Variant review: a nanobody against a thermonuclease family protein

The target is a thermonuclease family protein from Rhodospirillales, and the chain shown may be only one domain of it.

Target sequence: MMFKASGVLNVPCKTSHWRFRAPCPDHIRPYLGISISYLLFIIYYFFSSPAFADSKLSGAVTHVRDGDTIEVLSVPIRLQGLHAPELGTVAGDEASSFMRDLLKGQVVDCSLSGHKSYDRQIGVCWLNGHDLAEIIIGAGLARDCPRYSKGRYKKFETDTVKNWPLPKYCN

The binder is a nanobody, with residues numbered sequentially along the chain shown rather than by an antibody scheme.

Starting binder sequence: QVQLQESGGGLVQAGGSLRLSCKASGILSERHPVTWYRQAPGKERELVALITVGGLIMTVDSVKGRFTISRDNVQNTVYLEMNNLKPEDTAVYYCNALNGSRLLRYWGQGTQVTVSS

Computed backbone of the complex, before any changes:
């Protein structure tokens, strides 16, 4: 004998009629007090938050200060996530000379984070779609600075630079 | 002795092609980052293209789409393929490698490229 389950719970608001003022029986309260409207509003509110965008600066390279700092339209930019040796060392002078040769007469595209280091903006710059930090690191003249790159340039390091000291702030 | 040797230059008509080679030997026989420069008479030396050990390639705007740089990892030779040559490409072309152990750039002797109109 086949058992039919016919327990359909229908919860009509049978006592609620506009004319009779009878209170509508409680329908299931959503729970814990949150209505669908509140959930949709909360989702909409959080997904409608304003987006942060980096500032863009594109233009001629007007000066190269050293292997990790350039000026674009006279705006000094510290290239993010890279460490080049200091001027006055052989490695630092070679890094600076290379960057100067690379960027002579060129236009770069930069994305500036809005943070500063001394007088410099912090940013990433591209020459013809190539990240300058990748270029100079791959040329054996600079290292990845992991704290600020999240390791992004590590794979481009040459064997030459593996043993170069990094500043404490790069760790 | 000789650390870098450029070859493959010559005279070519505008629109023609040449392939330059940069072969390293001696203390530069291992792979190094290589950069091509050129210098026209009365002008400063300018960077043209580079290739890293990891294979990243970059060319400057004036030659983009016309010049291609590549590396033969077995022969430790870097090539500059120059297509659609123009009279303004006339120069002595130099390859340059950085020896990280000595932190010095090494230059070849250069190879003349002459593009006639």
């Amino acid at each position: 004998m086949m058992f039919k389950a016919s327990g359909v719970l229908n919860v009509p608001c049978k006592t609620s009629h506009w004319r009779f003022r009878a209170p509508c029986p409680d329908h299931i309260r959503p729970y814990l007090g949150i209505s669908i409207s509140y959930l949709l509003f909360i989702i909409y509110y959080f997904f409608s938050s304003p987006a942060f965008a980096d500032s863009k600066l594109s233009g001629a390279v007007t000066h190269v200060r050293d292997g990790d700092t350039i000026e674009v339209l006279s705006v000094p930019i510290r290239l993010q996530g890279l460490h080049a040796p200091e001027l006055g060392t052989v490695a630092g002078d070679e890094a600076s000379s290379f960057m100067r040769d690379l960027l002579k007469g060129q236009v770069v595209d930069c994305s500036l984070s809005g943070h500063k280091s001394y007088d410099r903006q912090i940013g990433v710059c591209w020459l013809n779609g190539h990240d300058l930090a990748e270029i100079i690191i791959g040329a054996g003249l600079a290292r990845d600075c992991p704290r600020y790159s999240k390791g992004r340039y590590k794979k481009f390091e040459t064997d030459t630079v593996k043993n170069w000291p990094l500043p404490k702030y790069c760790n | 002795q000789v650390q870098l040797q450029e070859s493959g230059g010559g005279l070519v008509q505008a629109g023609g092609s040449l392939r330059l080679s940069c072969k390293a030997s001696g203390i530069l026989s291992e792979r190094h980052p290589v950069t091509w420069y050129r210098q026209a008479p009365g002008k400063e030396r300018e960077l043209v293209a580079l290739i890293t050990v990891g294979g990243l390639i970059m060319t400057v705007d004036s030659v983009k789409g016309r010049f291609t740089i590549s590396r033969d990892n077995v022969q430790n030779t870097v090539y500059l393929e120059m297509n659609n040559l123009k009279p303004e490409d006339t120069a002595v072309y130099y390859c340059n490698a950085l020896n990280g152990s000595r932190l010095l750039r090494y230059w070849g002797q250069g190879t003349q490229v002459t593009v006639s109109s």

The structures here are computed models, and the outcomes are computed rankings of predicted binding, not laboratory measurements.

The first variant combines H32V, M58V and R105N. In the parent sequence, H32 in CDR1 has no steady target contact. M58 in CDR2 lies against the target's L127, H130 and I135, and R105 in CDR3 forms salt bridges with the target's E94 and D101. All told, the H32V/M58V/R105N variant is predicted to bind the target much more weakly, so the parent sequence is kept. V32 still finds no steady contact, V58 keeps H130 and I135 but loses L127, and N105 has only a marginal contact with E94. The neutral asparagine cannot replace arginine's charge beside two acidic residues, which probably contributes, though the three substitutions are not separated here.

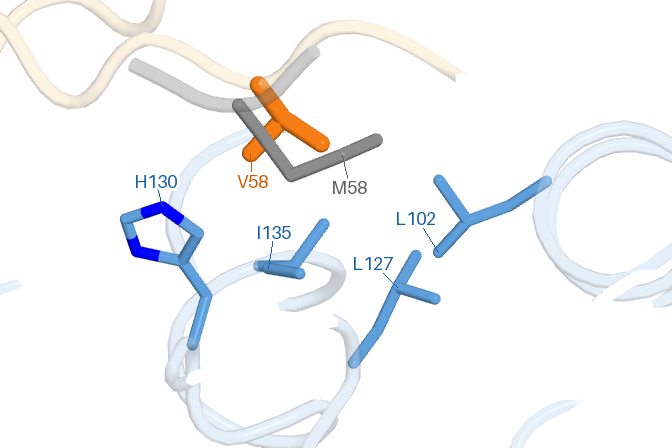
Close-up of M58V with the target's L102, L127, H130 and I135; the old side chain is gray, the new one orange and the target's residues blue. In every panel, a dashed line is a polar contact in that particular model; the text counts only contacts that most of the models share.

Next come L50H, T59H and G100Y. L50 in CDR2 sits against the target's F98 and I135, T59 in CDR2 makes a backbone hydrogen bond to the target's N128, and G100 in CDR3 has a slight contact with the target's T160. Bottom line on L50H/T59H/G100Y: much poorer predicted binding, and the parent sequence stands. The model does not place any of the three new side chains reliably, so contacts cannot explain the result. Putting a polar histidine where leucine met a greasy surface is a plausible part of the cost, but only a part that can be guessed at.

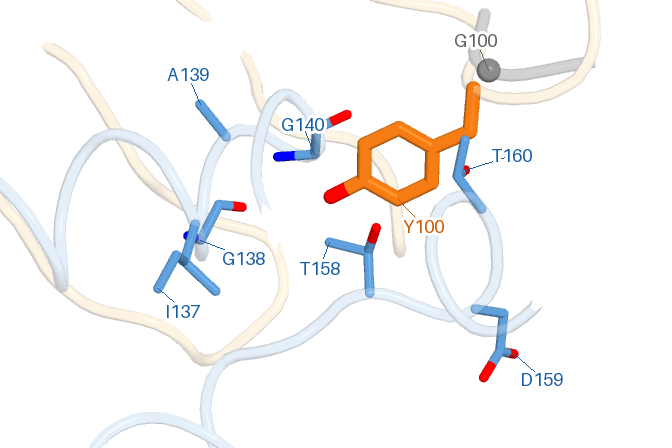
Close-up of G100Y, laid onto the earlier design's pose, with the target's I137, G138, A139, G140, T158, D159 and T160.

L56F changes one CDR2 residue. L56 packs against the target's E134 in the parent sequence. Under L56F, predicted affinity for the target goes down sharply, and the substitution is not carried forward. F56 gives up the E134 contact and leans on H130 and I135 instead. The likely reason is size: phenylalanine's bulkier ring seems to fit this spot less well than leucine, even though it finds neighbors of its own.

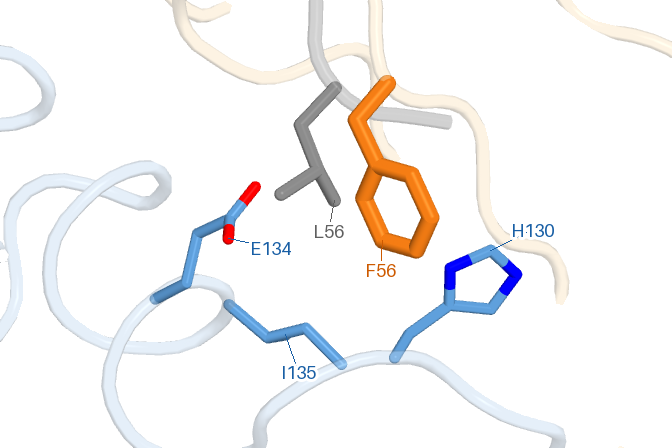
Close-up of L56F with the target's H130, E134 and I135.

L50F returns to the CDR2 leucine that touches the target's F98 and I135. Provided L50F is present, the binder's hold on the target is expected to loosen greatly, so L50 stays. F50 keeps its contact with I135 but loses the one with F98. Both side chains are hydrophobic, so greasiness alone does not decide the matter; the larger, rigid ring is probably a poorer fit than leucine.

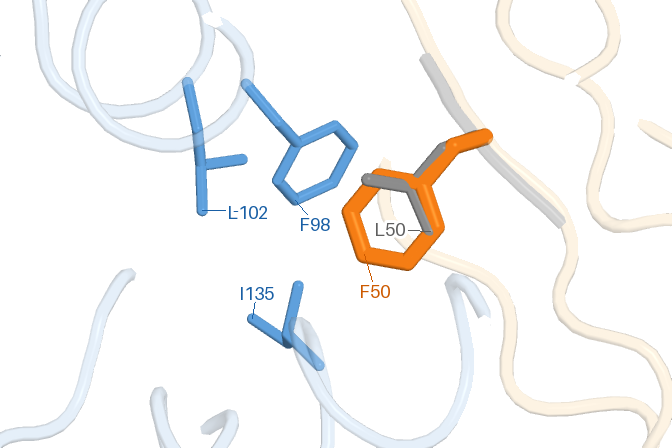
Close-up of L50F with the target's F98, L102 and I135.

The next variant brings together G54H, M58V and S101A. G54 in CDR2 and S101 in CDR3 have no steady target contact, while M58 touches the target's L127, H130 and I135. The G54H/M58V/S101A variant's affinity for the target is estimated to be far higher than that of the running best, and it becomes the new parent sequence. H54 now packs against the target's F156, V58 retains H130 and I135, and A101 grazes T160. Elsewhere, binder D61 gains a backbone hydrogen bond to the target's Q106, and K64 packs against N128. An aromatic histidine beside the aromatic F156 is a reasonable source of some of the gain, but no substitution is tested alone. M58V also appeared in the first variant, so it does not guarantee a gain.

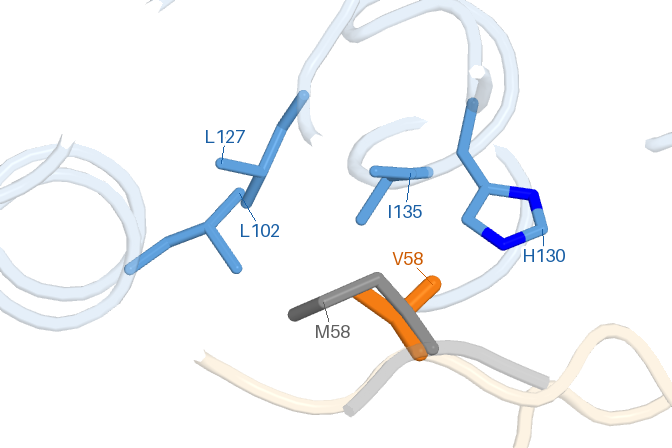
Close-up of M58V with the target's L102, L127, H130 and I135.

R105N is now tried alone, on the new parent sequence, where R105 forms a salt bridge with the target's E94. All told, the R105N variant is predicted to bind the target more weakly, and R105 is retained. N105 has only a faint contact with E94, and binder V53 loses its packing against the target's T158. The missing positive charge opposite an acidic residue is the likeliest reason.

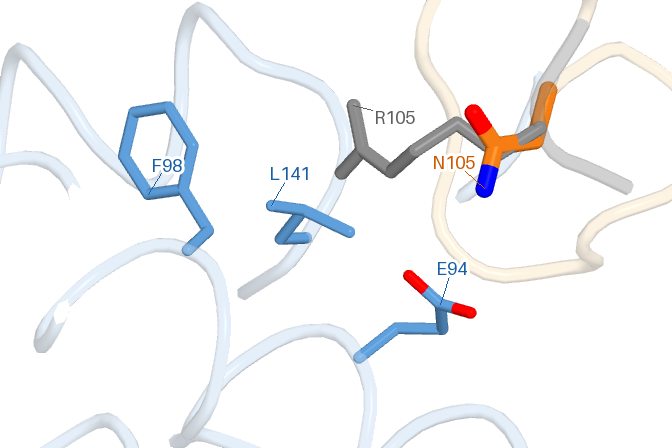
Close-up of R105N with the target's E94, F98 and L141.

P33V, V53P and L103I are made together. P33 in CDR1 packs on the target's A139, V53 in CDR2 on T158, and L103 in CDR3 on A91 and W164. Bottom line on P33V/V53P/L103I: predicted binding is about unchanged, and the parent sequence remains in place. V33 keeps A139, P53 makes only light contact with G138 and T158, and I103 touches V90, A91, E94 and W164. Binder L98 gains a contact with E94, while L50 loses I135. Gains and losses may roughly cancel, since the new side chains remain hydrophobic.

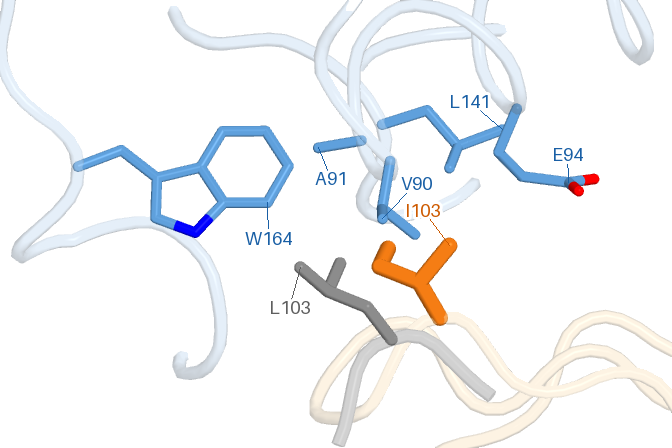
Close-up of L103I with the target's V90, A91, E94, L141 and W164.

G100S adds a small polar side chain in CDR3, where G100 only brushes the target's T160. Under G100S, predicted affinity for the target holds about steady, and G100 is kept. The S100 side chain forms a hydrogen bond to the backbone of the target's G140. That extra bond brings no clear predicted benefit, perhaps because it merely replaces hydrogen bonds with water.

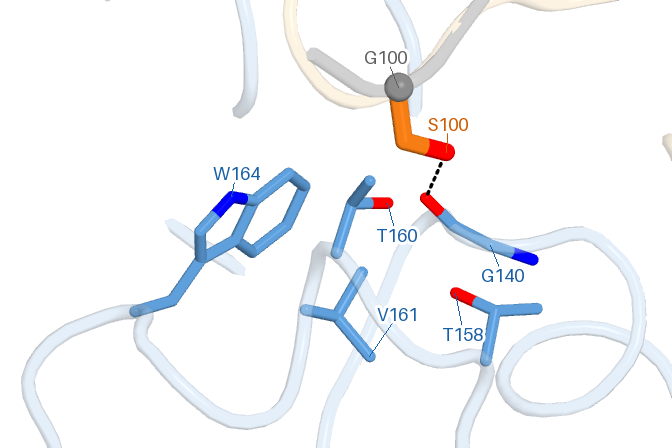
Close-up of G100S with the target's G140, T158, T160, V161 and W164.

T52S trims a CDR2 residue that packs against the target's G138. Provided T52S is present, the binder's hold on the target is expected to loosen greatly, so T52 stays. S52 still packs on G138, but binder L50 loses its contact with I135. Serine keeps the hydroxyl and lacks threonine's methyl group, so the lost bulk is the probable cause, although the size of the drop exceeds what the contacts readily explain.

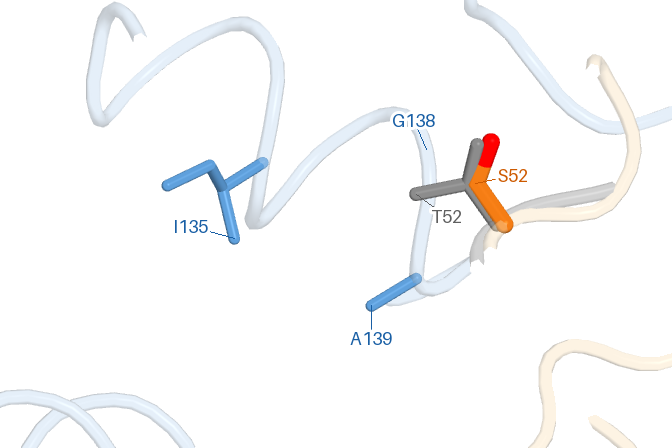
Close-up of T52S with the target's I135, G138 and A139.

I57L, V58I and L103M form the next variant. I57 in CDR2 makes a backbone hydrogen bond to the target's H130, V58 packs on H130 and I135, and L103 packs on A91 and W164. The I57L/V58I/L103M variant's affinity for the target is estimated to be close to that of the running best, which is left as it was. L57 keeps only a slight contact with H130, I58 holds the same two neighbors as V58, and M103 reaches V90, A91, E94 and W164. All three swaps exchange one hydrophobic side chain for another, which may be why little changes overall.

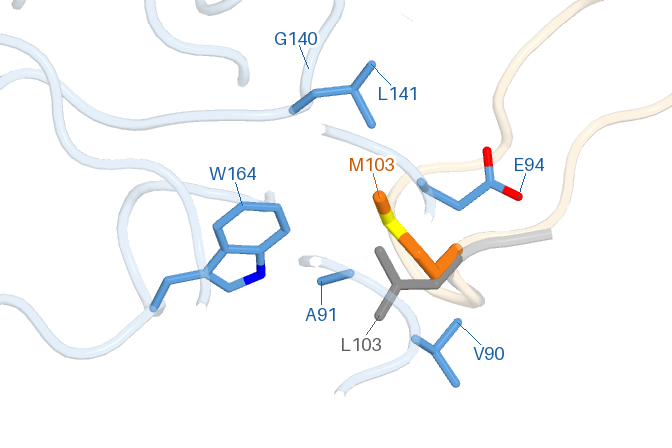
Close-up of L103M with the target's V90, A91, E94, G140, L141 and W164.

I57E, A101E and R105S are combined next. I57 offers its backbone hydrogen bond to the target's H130, A101 grazes T160, and R105 holds its salt bridge with E94. All told, the I57E/A101E/R105S variant is predicted to bind the target about as well as before, and none of the three is carried forward. E57 keeps the backbone bond, E101 packs on T160, and S105 is left with a marginal contact with E94. Losing the charge pair might be offset by another change, but this combination cannot show which.

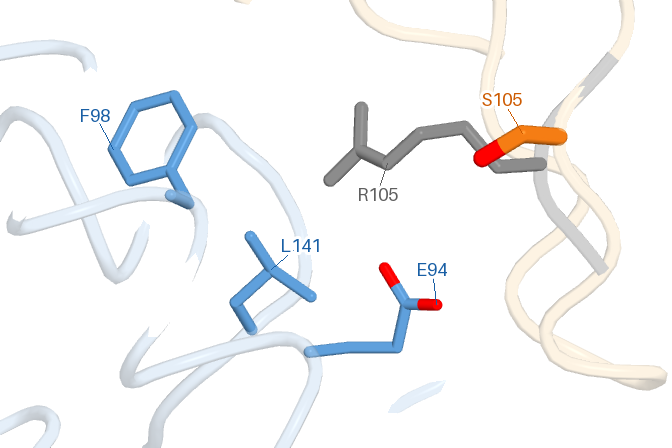
Close-up of R105S with the target's E94, F98 and L141.

L50Y, I57D and L103F are then tried together. L50 packs on the target's F98 and I135, I57 makes the backbone bond to H130, and L103 packs on A91 and W164. Bottom line on L50Y/I57D/L103F: much poorer predicted binding, with the parent sequence retained. Y50 keeps both neighbors, adds A139, and its side chain hydrogen-bonds to the backbone of I135 and A139. D57 preserves the bond to H130, and F103 touches V90, A91, E94, L141 and W164. Binder V53 loses T158. The added contacts do not explain the drop; two bulky aromatic rings may strain the fit, but the substitutions are not separated.

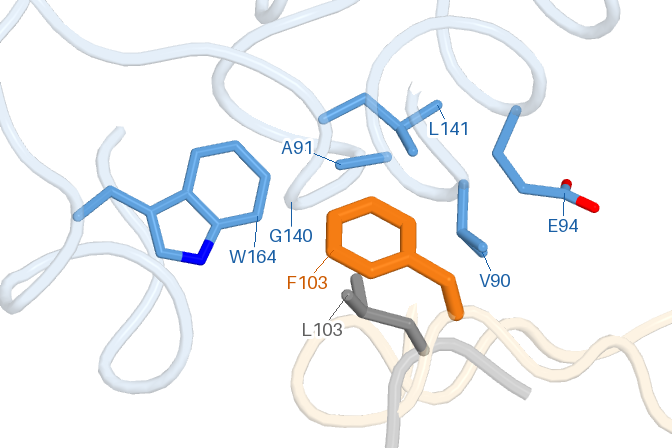
Close-up of L103F with the target's V90, A91, E94, G140, L141 and W164.

L103I is now made alone, replacing the CDR3 leucine that packs on the target's A91 and W164. Under L103I, predicted affinity for the target holds about steady, and L103 remains. I103 touches V90 and E94 as well as A91 and W164. Isoleucine and leucine are similar in size and greasiness, which probably makes them interchangeable here.

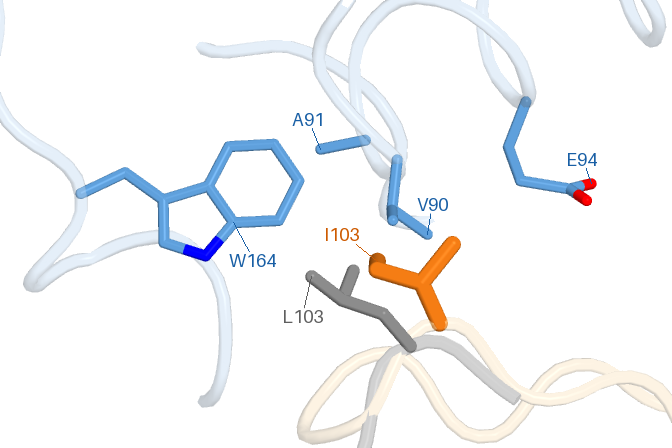
Close-up of L103I with the target's V90, A91, E94 and W164.

R105K swaps one positively charged side chain for another at the CDR3 position that pairs with the target's E94. Provided R105K is present, the binder's hold on the target is expected to stay about the same, and the parent sequence is unchanged. K105 keeps the salt bridge and also packs on E94. The preserved charge is the likely reason.

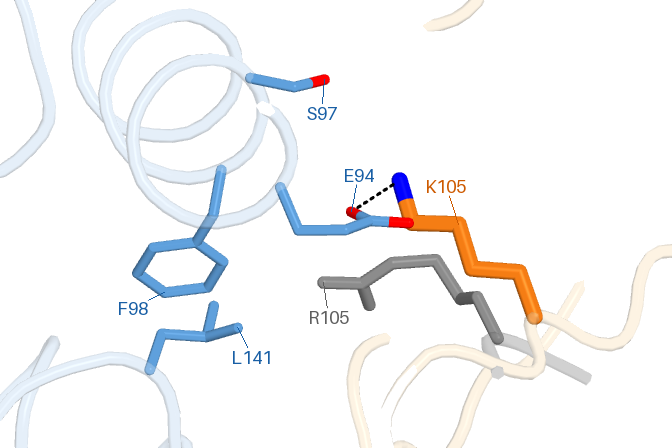
Close-up of R105K with the target's E94, S97, F98 and L141.

I57E is tested by itself. I57 in CDR2 makes a backbone hydrogen bond to the target's H130. The I57E variant's affinity for the target is estimated to be higher than that of the running best, and E57 enters the parent sequence. The backbone bond persists, binder V53 gains packing on the target's G138, and H54 gains a hydrogen bond to E134. The glutamate side chain itself has no close target neighbor, so its benefit is probably indirect; a charged group may simply suit an exposed position better than a greasy one.

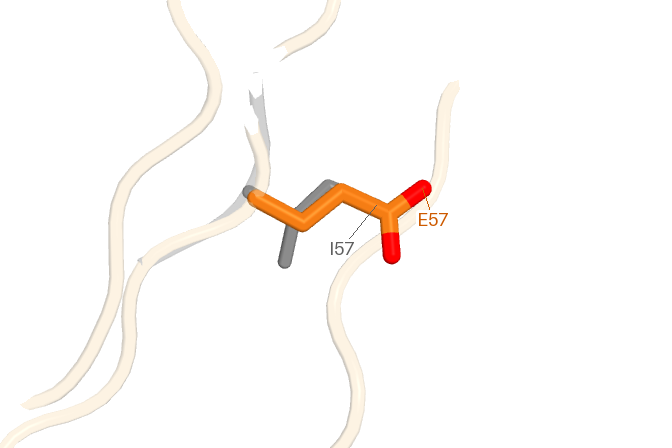
Close-up of I57E, where no target residue is close enough to be drawn.

The best design overall is this last one, which carries G54H, M58V, S101A and I57E and is predicted to bind far better than the starting sequence.

Final binder sequence: QVQLQESGGGLVQAGGSLRLSCKASGILSERHPVTWYRQAPGKERELVALITVHGLEVTVDSVKGRFTISRDNVQNTVYLEMNNLKPEDTAVYYCNALNGARLLRYWGQGTQVTVSS

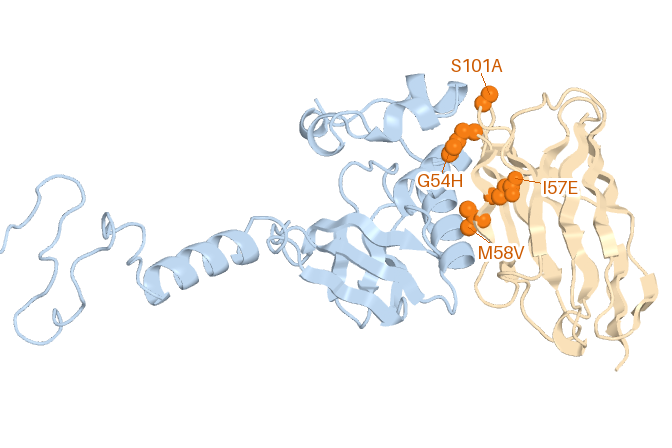
The whole final complex, with the target pale blue, the binder pale orange, and the side chains that differ from the start shown as orange spheres.

What the predictions favor for this target is a compact hydrophobic center with charged and polar contacts around it. At position 50, leucine against the target's F98 and I135 is the choice to keep: phenylalanine alone costs a great deal, and histidine and tyrosine appear only in variants that fare badly. Position 56 also favors leucine over phenylalanine, and position 52 favors threonine over serine. At 58, valine belongs to the best design and isoleucine looks tolerable in company, but neither is tested alone.

Position 105 wants a positive charge facing the target's E94. Arginine and lysine serve about equally, asparagine is worse, and serine's effect remains hidden within a combination. Position 103 accepts leucine or isoleucine, probably methionine too, while phenylalanine is unresolved. At 54, histidine beside the target's F156 and E134 is promising but was never isolated. At 57, glutamate helps by itself, while leucine and aspartate were seen only in combinations. Position 100 gains nothing clear from serine, and tyrosine there is untested alone.

The modelled interface also relies on Y37 with the target's D101, L47 with D101 and L102, and E44 paired with K104. None of these was varied, so keeping them is a cautious choice rather than a tested rule. Above all, the predictions advise against adding bulk at 50 or 56, trimming 52, or removing the charge at 105, and against assuming that more contacts mean tighter binding.